The nanobody covers a surface of loops on the bacterial guanyl-specific ribonuclease Sa3, where exposed backbone lies among nonpolar and charged side chains. All structures and effects described here come from computation, and none from experiment.

Target sequence: MGTVRESRLPVEARRTLVLIDKGGPFPYAKDGVVFGNFEGHLPKHRRGYYHEYTVSTPGSHDRGARRMVTGQGGEIYYTDDHYNSFRAVLR

Starting nanobody: QVQLVESGGGLVQAGASLRLSCAASGSISSKDIVAMGWYRQAPGKQRELVAAINSFGGPTNYADSVKGRFTISRDRAKNMVYLQMNSLKPEDTAVYYCNFALSRRSSDTESWGQGTQVTVSS

Here is the predicted structure of the unmutated complex.
């Protein structure tokens, strides 16, 4: 799995991290829901270990393809292709 | 396809309370619902999330402008979601929409209602 430094994330992704650290408020009803990891792209854990958050795509009328996923161990993953691939975020 | 029907809107004076309800019609498994929420849209403004509740025990999400005044709740058995709105202000005037967010394995399509008008006069 590739990595990305937090400072190299899009500004919208960094804003989402700020909201995650604060505990919200979030712009979408799906923000903070359990991420199931059904495709197994992330390390395997019990259901409820991962939570997902929307990263805004400029000019998009919907949630777009960008997501942040957090794990209970403090892991952060970023996808810009609607869960098809992830990069681990280095803070 | 699931149809959502909002009810409980109306014209009230500032300081009043309203309780919005949202009912699902059609066939939907409660296991497919990952979140339920209320959004609102005032004329000329973007739709904004007001409150959301997570089906799997995540935190309840409220817009800052409604914290302490609005309470979201659900009835899991009936696939109902409610919004209790207390201490209403003129800036709460909007069309309120409910939303059932579904599991991405089950569907990528969110379900929305037609909206219910809430008008708060000063």
């Amino acid at each position: 799995m590739g990595t990305v430094r937090e400072s190299r994330l899009p500004v919208e992704a960094r804003r989402t991290l700020v909201l995650i650290d604060k505990g919200g408020p979030f712009p979408y009803a799906k923000d903070g829901v359990v991420f199931g990891n059904f495709e197994g792209h992330l390390p395997k854990h019990r259901r409820g270990y991962y939570h997902e958050y929307t990263v805004s795509t400029p000019g998009s009328h919907d949630r777009g393809a960008r997501r942040m996923v957090t794990g209970q161990g403090g892991e952060i993953y970023y996808t810009d292709d609607h869960y098809n691939s992830f990069r681990a975020v280095l803070r | 396809q699931v149809q959502l029907v909002e009810s409980g809107g109306g014209l009230v004076q500032a300081g009043a309370s309203l309780r919005l309800s949202c009912a699902a019609s059609g066939s939907i498994s409660s296991k497919d619902i990952v979140a339920m929420g209320w959004y609102r849209q005032a004329p000329g403004k973007q739709r904004e999330l007001v409150a959301a509740i997570n089906s799997f025990g995540g935190p309840t999400n409220y817009a800052d402008s409604v914290k302490g005044r609005f309470t979201i709740s659900r009835d899991r058995a009936k696939n109902m979601v409610y919004l209790q709105m207390n201490s209403l202000k003129p800036e709460d005037t909007a069309v309120y929409y409910c939303n059932f967010a579904l599991s991405r394995r089950s569907s990528d399509t969110e379900s929305w209602g037609q909206g219910t008008q809430v008008t708060v006069s000063s």

Numbering is sequential along each chain rather than following an antibody scheme. At the start, the binder's framework and CDRs gather around the target loop from P25 to V33, while CDR3 also reaches target F38, E39 and Y83. Each candidate carries mutations in the binder and is compared with the parent, the best design so far.

## Candidate 1

A52V/N61R/L102W is far inferior by the score, with no reliable pose. In the parent, CDR2 residue A52 rests against target A29, its neighbour N61 hydrogen-bonds to the backbone of target F26, and the backbone of CDR3 residue L102 bonds to target K30. All three replacements are bulkier and may crowd this loop.

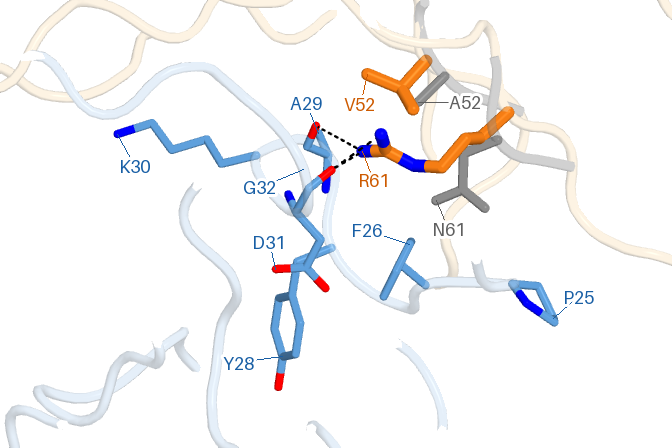
N61R and A52V near target F26 and A29, with old side chains gray, new ones orange and target residues blue, as in all close-ups. In every panel, a dashed line is a polar contact in that particular model; the discussion ignores those that don't recur across predictions.

## Candidate 2

With A52T/L102W, predicted affinity falls sharply. The binding mode is again uncertain, even with binder N61 intact. Threonine, like valine, branches close to the backbone and may not fit against target A29, but the tryptophan shared by both candidates could equally be responsible.

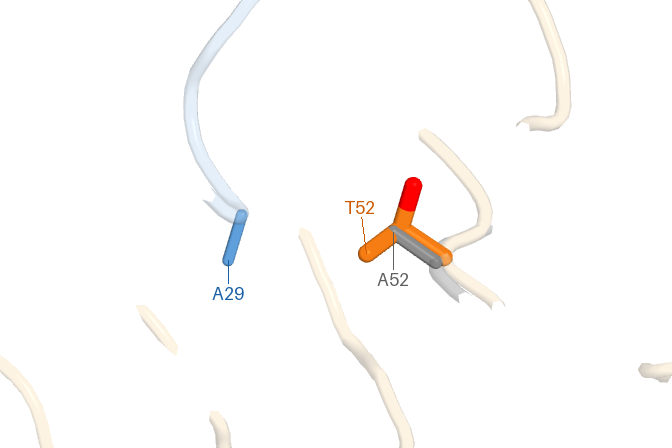
A52T beside target A29.

## Candidate 3

N54Q/R104G is predicted to improve binding and becomes the parent. In CDR2, Q54 keeps the asparagine's packing on target V33, and its longer side chain reaches the backbone of target G32 for a hydrogen bond. In CDR3, removing R104 gives up a salt bridge to target E39 and packing on Y83. Binder R105 takes over both and adds hydrogen bonds to target N84 and the H82 backbone. Either mutation could account for the gain.

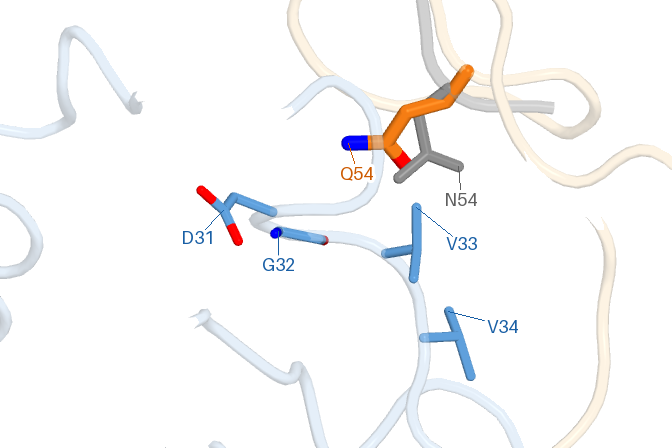
N54Q with target G32 and V33.

## Candidate 4

N99L/A101S brings a large predicted loss. The local CDR3 contacts hardly change: position 99 still grazes target A29, and position 101 still lies against target K30. Binder R105 loses its bond to target N84, but the contacts do little to explain so large a drop.

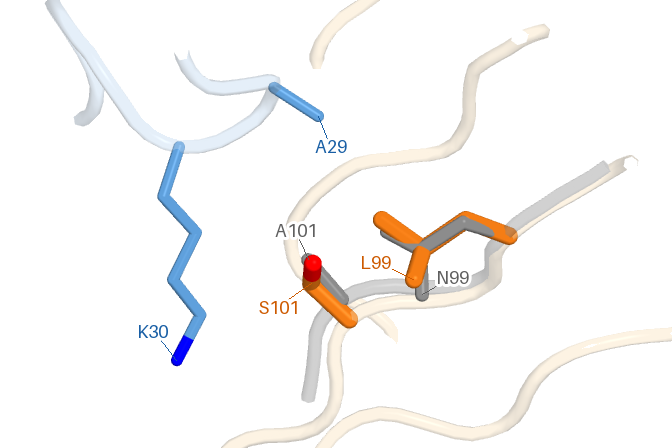
A101S and N99L near target A29 and K30.

## Candidate 5

Q54S/N61M is predicted to impair binding severely, and no dependable complex emerges. Both CDR2 amides of the parent bond to target backbone, Q54 at G32 and N61 at F26. Serine is probably too short to replace the first, and methionine lacks the polar group for the second.

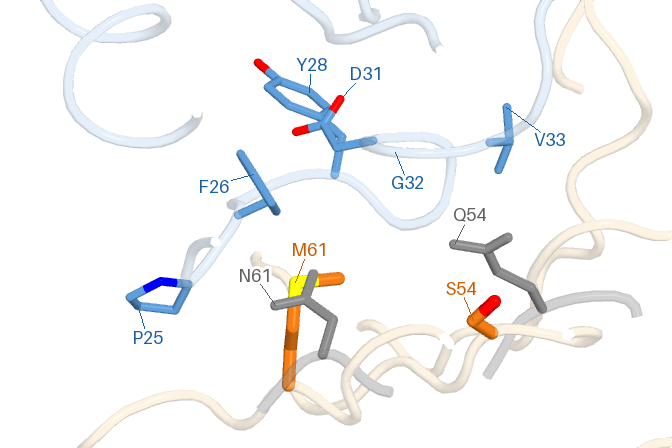
N61M and Q54S with target F26, G32 and V33.

## Candidate 6

Predicted affinity falls steeply for A35K/G37A/R105K, whose placement on the target is unresolved. In the parent's CDR1, A35 packs against target A29 and G37 just brushes it, so added bulk may be hard to accommodate. Lysine at 105 keeps the charge but has fewer ways than arginine to bond with target E39, H82 and N84 at once.

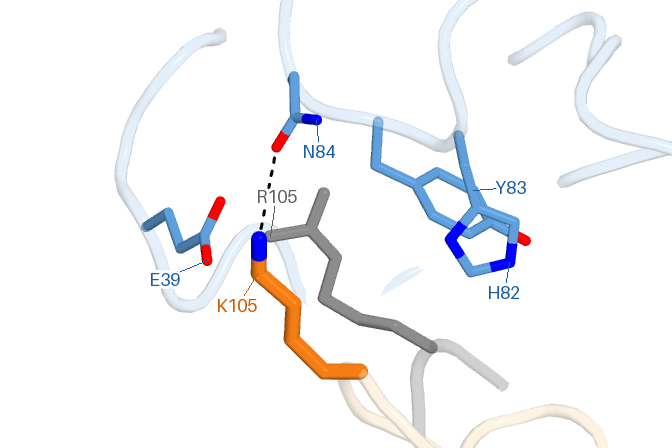
R105K among target E39, H82, Y83 and N84.

## Candidate 7

V34L/S106D is inferior by the score. The longer CDR1 side chain at 34 packs on target V33 instead of K30. In CDR3, D106 only skims target H82, much as the serine does, while neighbouring R105 loses its hydrogen bonds to target H82 and N84. Those lost bonds may contribute to the decline.

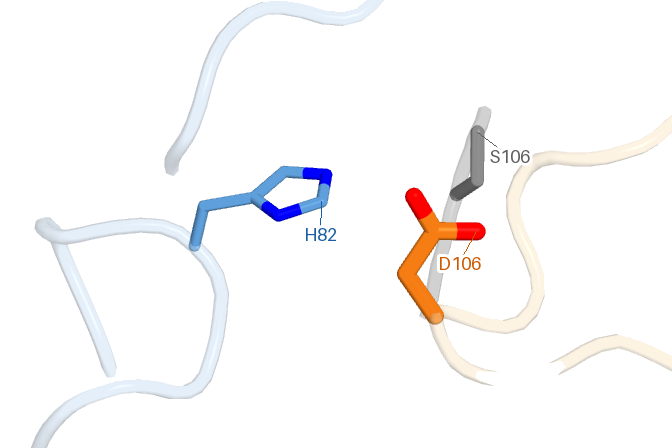
S106D near target H82, with the old binder laid onto the new pose.

## Candidate 8

For G37E/N61R/N99D the predicted loss is large, and the pose cannot be trusted. Binder G37 and N99 both sit at the edge of target A29, whose methyl group offers nothing to a negative charge. Arginine also replaces the binder amide that bonds to the backbone of target F26, as in candidate 1.

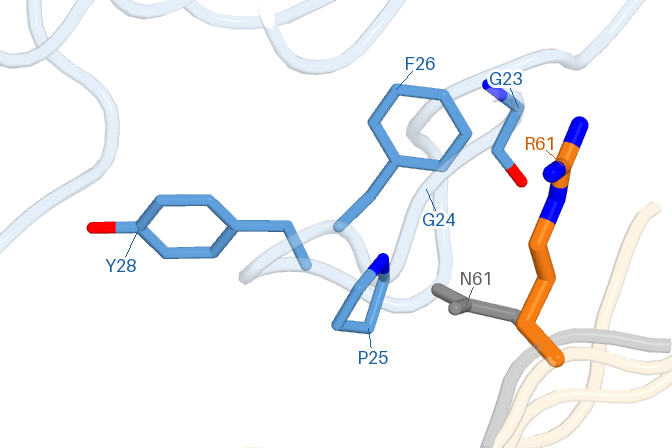
N61R near target P25 and F26, with the variant laid onto the earlier design's pose.

## Candidate 9

Predicted affinity rises with S106G/T109D, and both CDR3 mutations are carried forward. The contacts do not show why. G106 remains only marginally in touch with target H82, and position 109 has no stable partner before or after. Binder A35 even loses its packing on target A29, and R105 its bond to target N84. Glycine may let the loop adopt a more favorable shape.

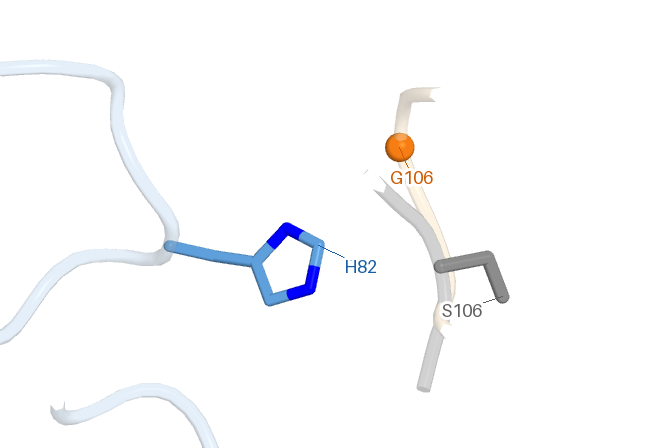
S106G near target H82, with the old binder laid onto the new pose.

## Candidate 10

L102V/R105E/S107Y is far inferior to the new parent by the score. V102 retains the backbone bond to target K30, and the backbone of Y107 adds another. R105 has no persistent contact in this parent's model, whereas E105 lies along target F35, G36 and F38 and bonds to the backbone from G36 to F38. The added contacts do not explain the loss, though placing an acid close to target E39 may be costly.

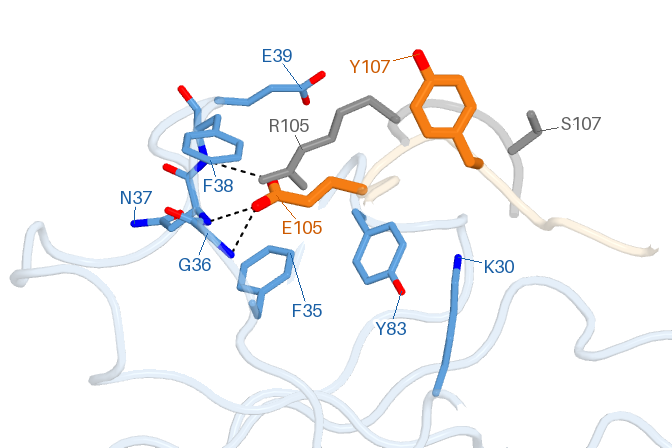
R105E and S107Y with target K30 and F35 to E39, the old binder laid onto the new pose.

## Candidate 11

N61G/R105I/G106T is predicted to impair binding greatly. Glycine at 61 gives up both the hydrogen bond and the packing at target F26. The framework loosens too, with binder Y39 no longer packing on target A29, nor binder D64 on target P25. I105 finds no lasting partner. T106 now packs on target H82 and binder A35 returns to target A29, but these seem poor compensation.

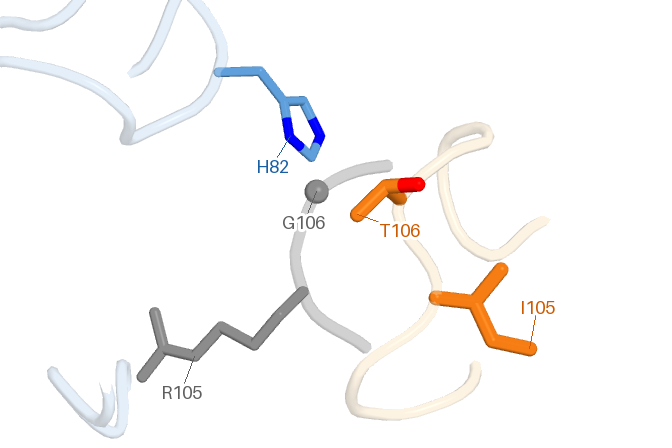
R105I and G106T near target H82, with the old binder laid onto the new pose.

## Candidate 12

G37E/G106D lowers predicted affinity substantially. The nanobody settles in a different pose, with E37 making no stable contact and D106 grazing target F38 instead of H82. Replacing two glycines with acids adds both bulk and charge, and either may be incompatible with the parent's arrangement.

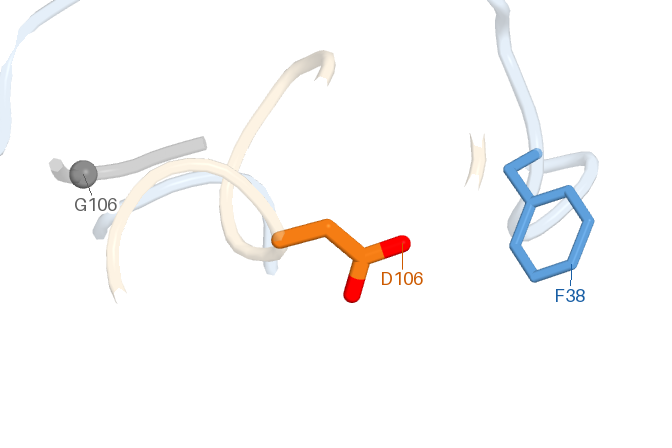
G106D near target F38, with the old binder laid onto the new pose.

## Candidate 13

F56L/P59I/S107R is superior by the score and takes over as parent. In CDR3, R107 forms a salt bridge with target D62, where the serine has no regular partner. The CDR2 changes show little: L56 brushes target V34, and I59 stays out of steady contact. The new charge pair is the likeliest source of the gain, although it is not tested alone. This parent's model also has binder D109 paired with target K30 and R63, and the backbone of binder G104 bonded to K30.

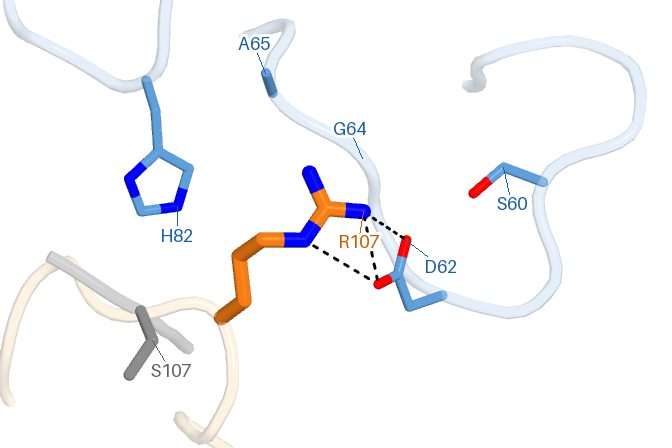
S107R with target D62 and H82.

## Candidate 14

A large predicted loss follows from A101W/R107K. The tryptophan spreads across target A29, K30 and R63, but the backbone bonds from binder L102 and G104 to K30 disappear, as does the packing of binder Y39 on A29. The ring probably wedges CDR3 away from the loop. K107 does not keep the bridge to target D62, and new bridges from binder D108 to target K30 and R63 do not rescue the design.

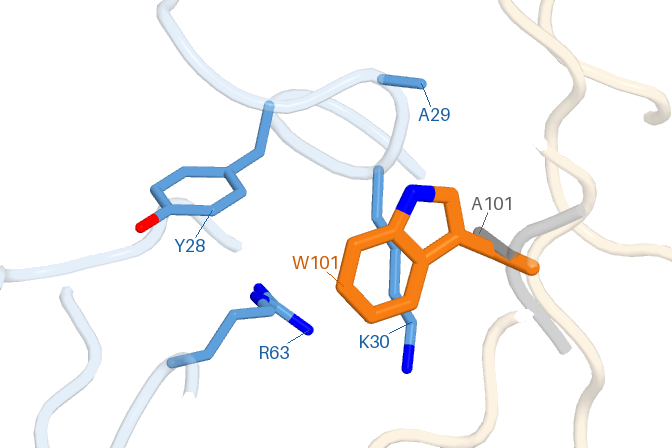
A101W against target A29, K30 and R63.

## Candidate 15

N61F/G104Q/D109Y is strongly predicted to be weaker, with a large fall in affinity. F61 still packs on target F26 but cannot hydrogen-bond to its backbone. Q104 loses the backbone bond to target K30, and Y109 loses the salt bridges to K30 and R63. Binder R107 and R105 also let go of target D62 and Y83, respectively. Some new packing and a bridge from binder D108 to target K30 apparently cannot replace this polar network.

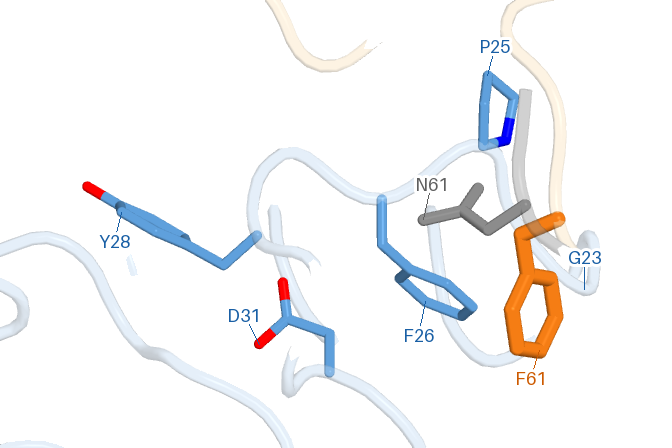
N61F beside target P25, F26 and Y28.

## Candidate 16

L56I/R107Y is predicted to impair binding. I56 loses a faint contact with target V34. Y107 packs on target G64 and H82 but, being uncharged, gives up the salt bridge to target D62. The result suggests that this charge pair is worth more than the aromatic packing.

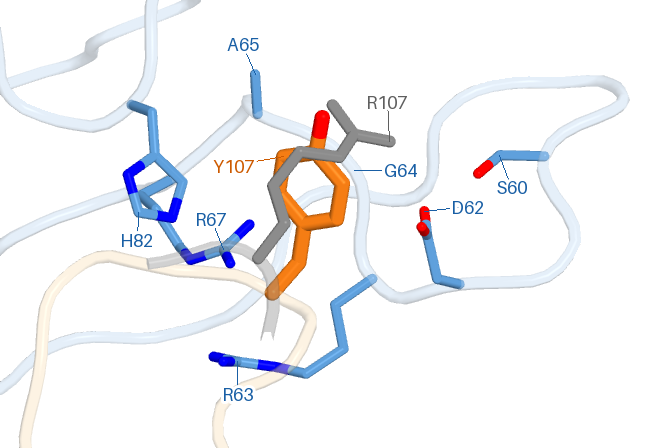
R107Y among target D62, G64 and H82.

## Candidate 17

Q54D/S103G comes out far inferior by the score, without a well-defined pose. Aspartate is shorter than glutamine, lacks its hydrogen-bond donor for the backbone of target G32, and brings a negative charge near target D31. Binder S103 only grazes target K30, though a glycine there might make CDR3 too flexible.

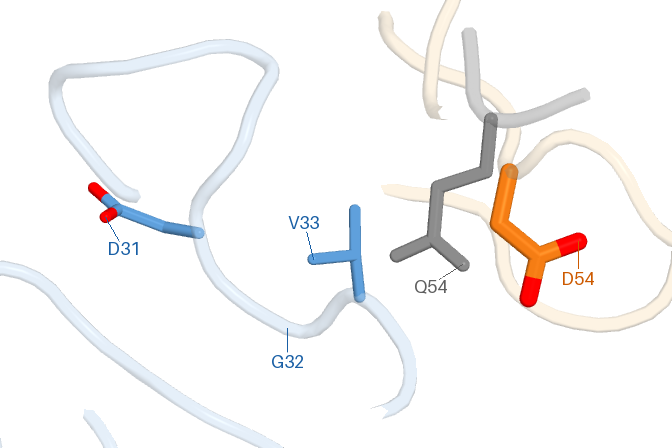
Q54D near target D31, G32 and V33.

## Candidate 18

With G104P/G106E, predicted affinity falls a long way. Proline restricts the backbone and has no amide hydrogen, and the bond from position 104 to target K30 is lost. E106 gains nothing at target H82. Binder D109 loses its bridges to target K30 and R63, with binder D108 picking up only R63, and binder V34 leaves target V33. Removing both glycines plausibly reshapes CDR3.

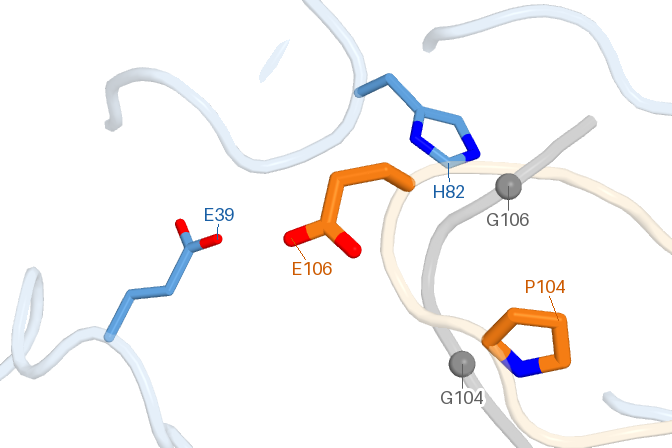
G104P and G106E with target E39 and H82.

## What the target wants

The best design overall is candidate 13, which carries N54Q/F56L/P59I/R104G/S106G/S107R/T109D. It is far superior to the starting nanobody by the score, and its interface is predicted with confidence.

Final nanobody: QVQLVESGGGLVQAGASLRLSCAASGSISSKDIVAMGWYRQAPGKQRELVAAIQSLGGITNYADSVKGRFTISRDRAKNMVYLQMNSLKPEDTAVYYCNFALSGRGRDDESWGQGTQVTVSS

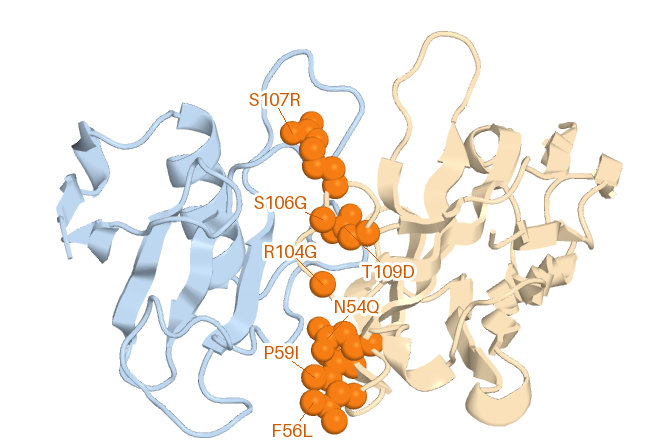
The whole final complex, with the target pale blue, the binder pale orange and side chains that differ from the start as orange spheres.

The predictions favor a close fit around the target loop from P25 to V33. In the binder's framework, L49 packs on target P27 to A29, Y39 packs on A29 and bonds to its backbone, and D64 rests on P25. Binder V34 covers target K30 and V33. Small side chains appear to suit binder 52 and 101, against target A29 and K30, and amides suit 54 and 61, with glutamine bonding to the backbone of target G32 and asparagine to that of F26.

In CDR3, the favored arrangement has glycines at 104 and 106, backbone bonds from L102 and G104 to target K30, and complementary charges: R107 for target D62, and D109 for target K30 and R63. Binder R105 engages target H82, Y83 and N84 in the final model, although its contacts vary among designs.

The predictions disfavor added bulk or charge beside target A29, loss of either CDR2 amide, replacement of the two CDR3 glycines, and exchange of binder R105 or R107, even for lysine. Extra contacts alone do not ensure a predicted gain. Because every candidate combines mutations, these preferences at individual positions remain inferences.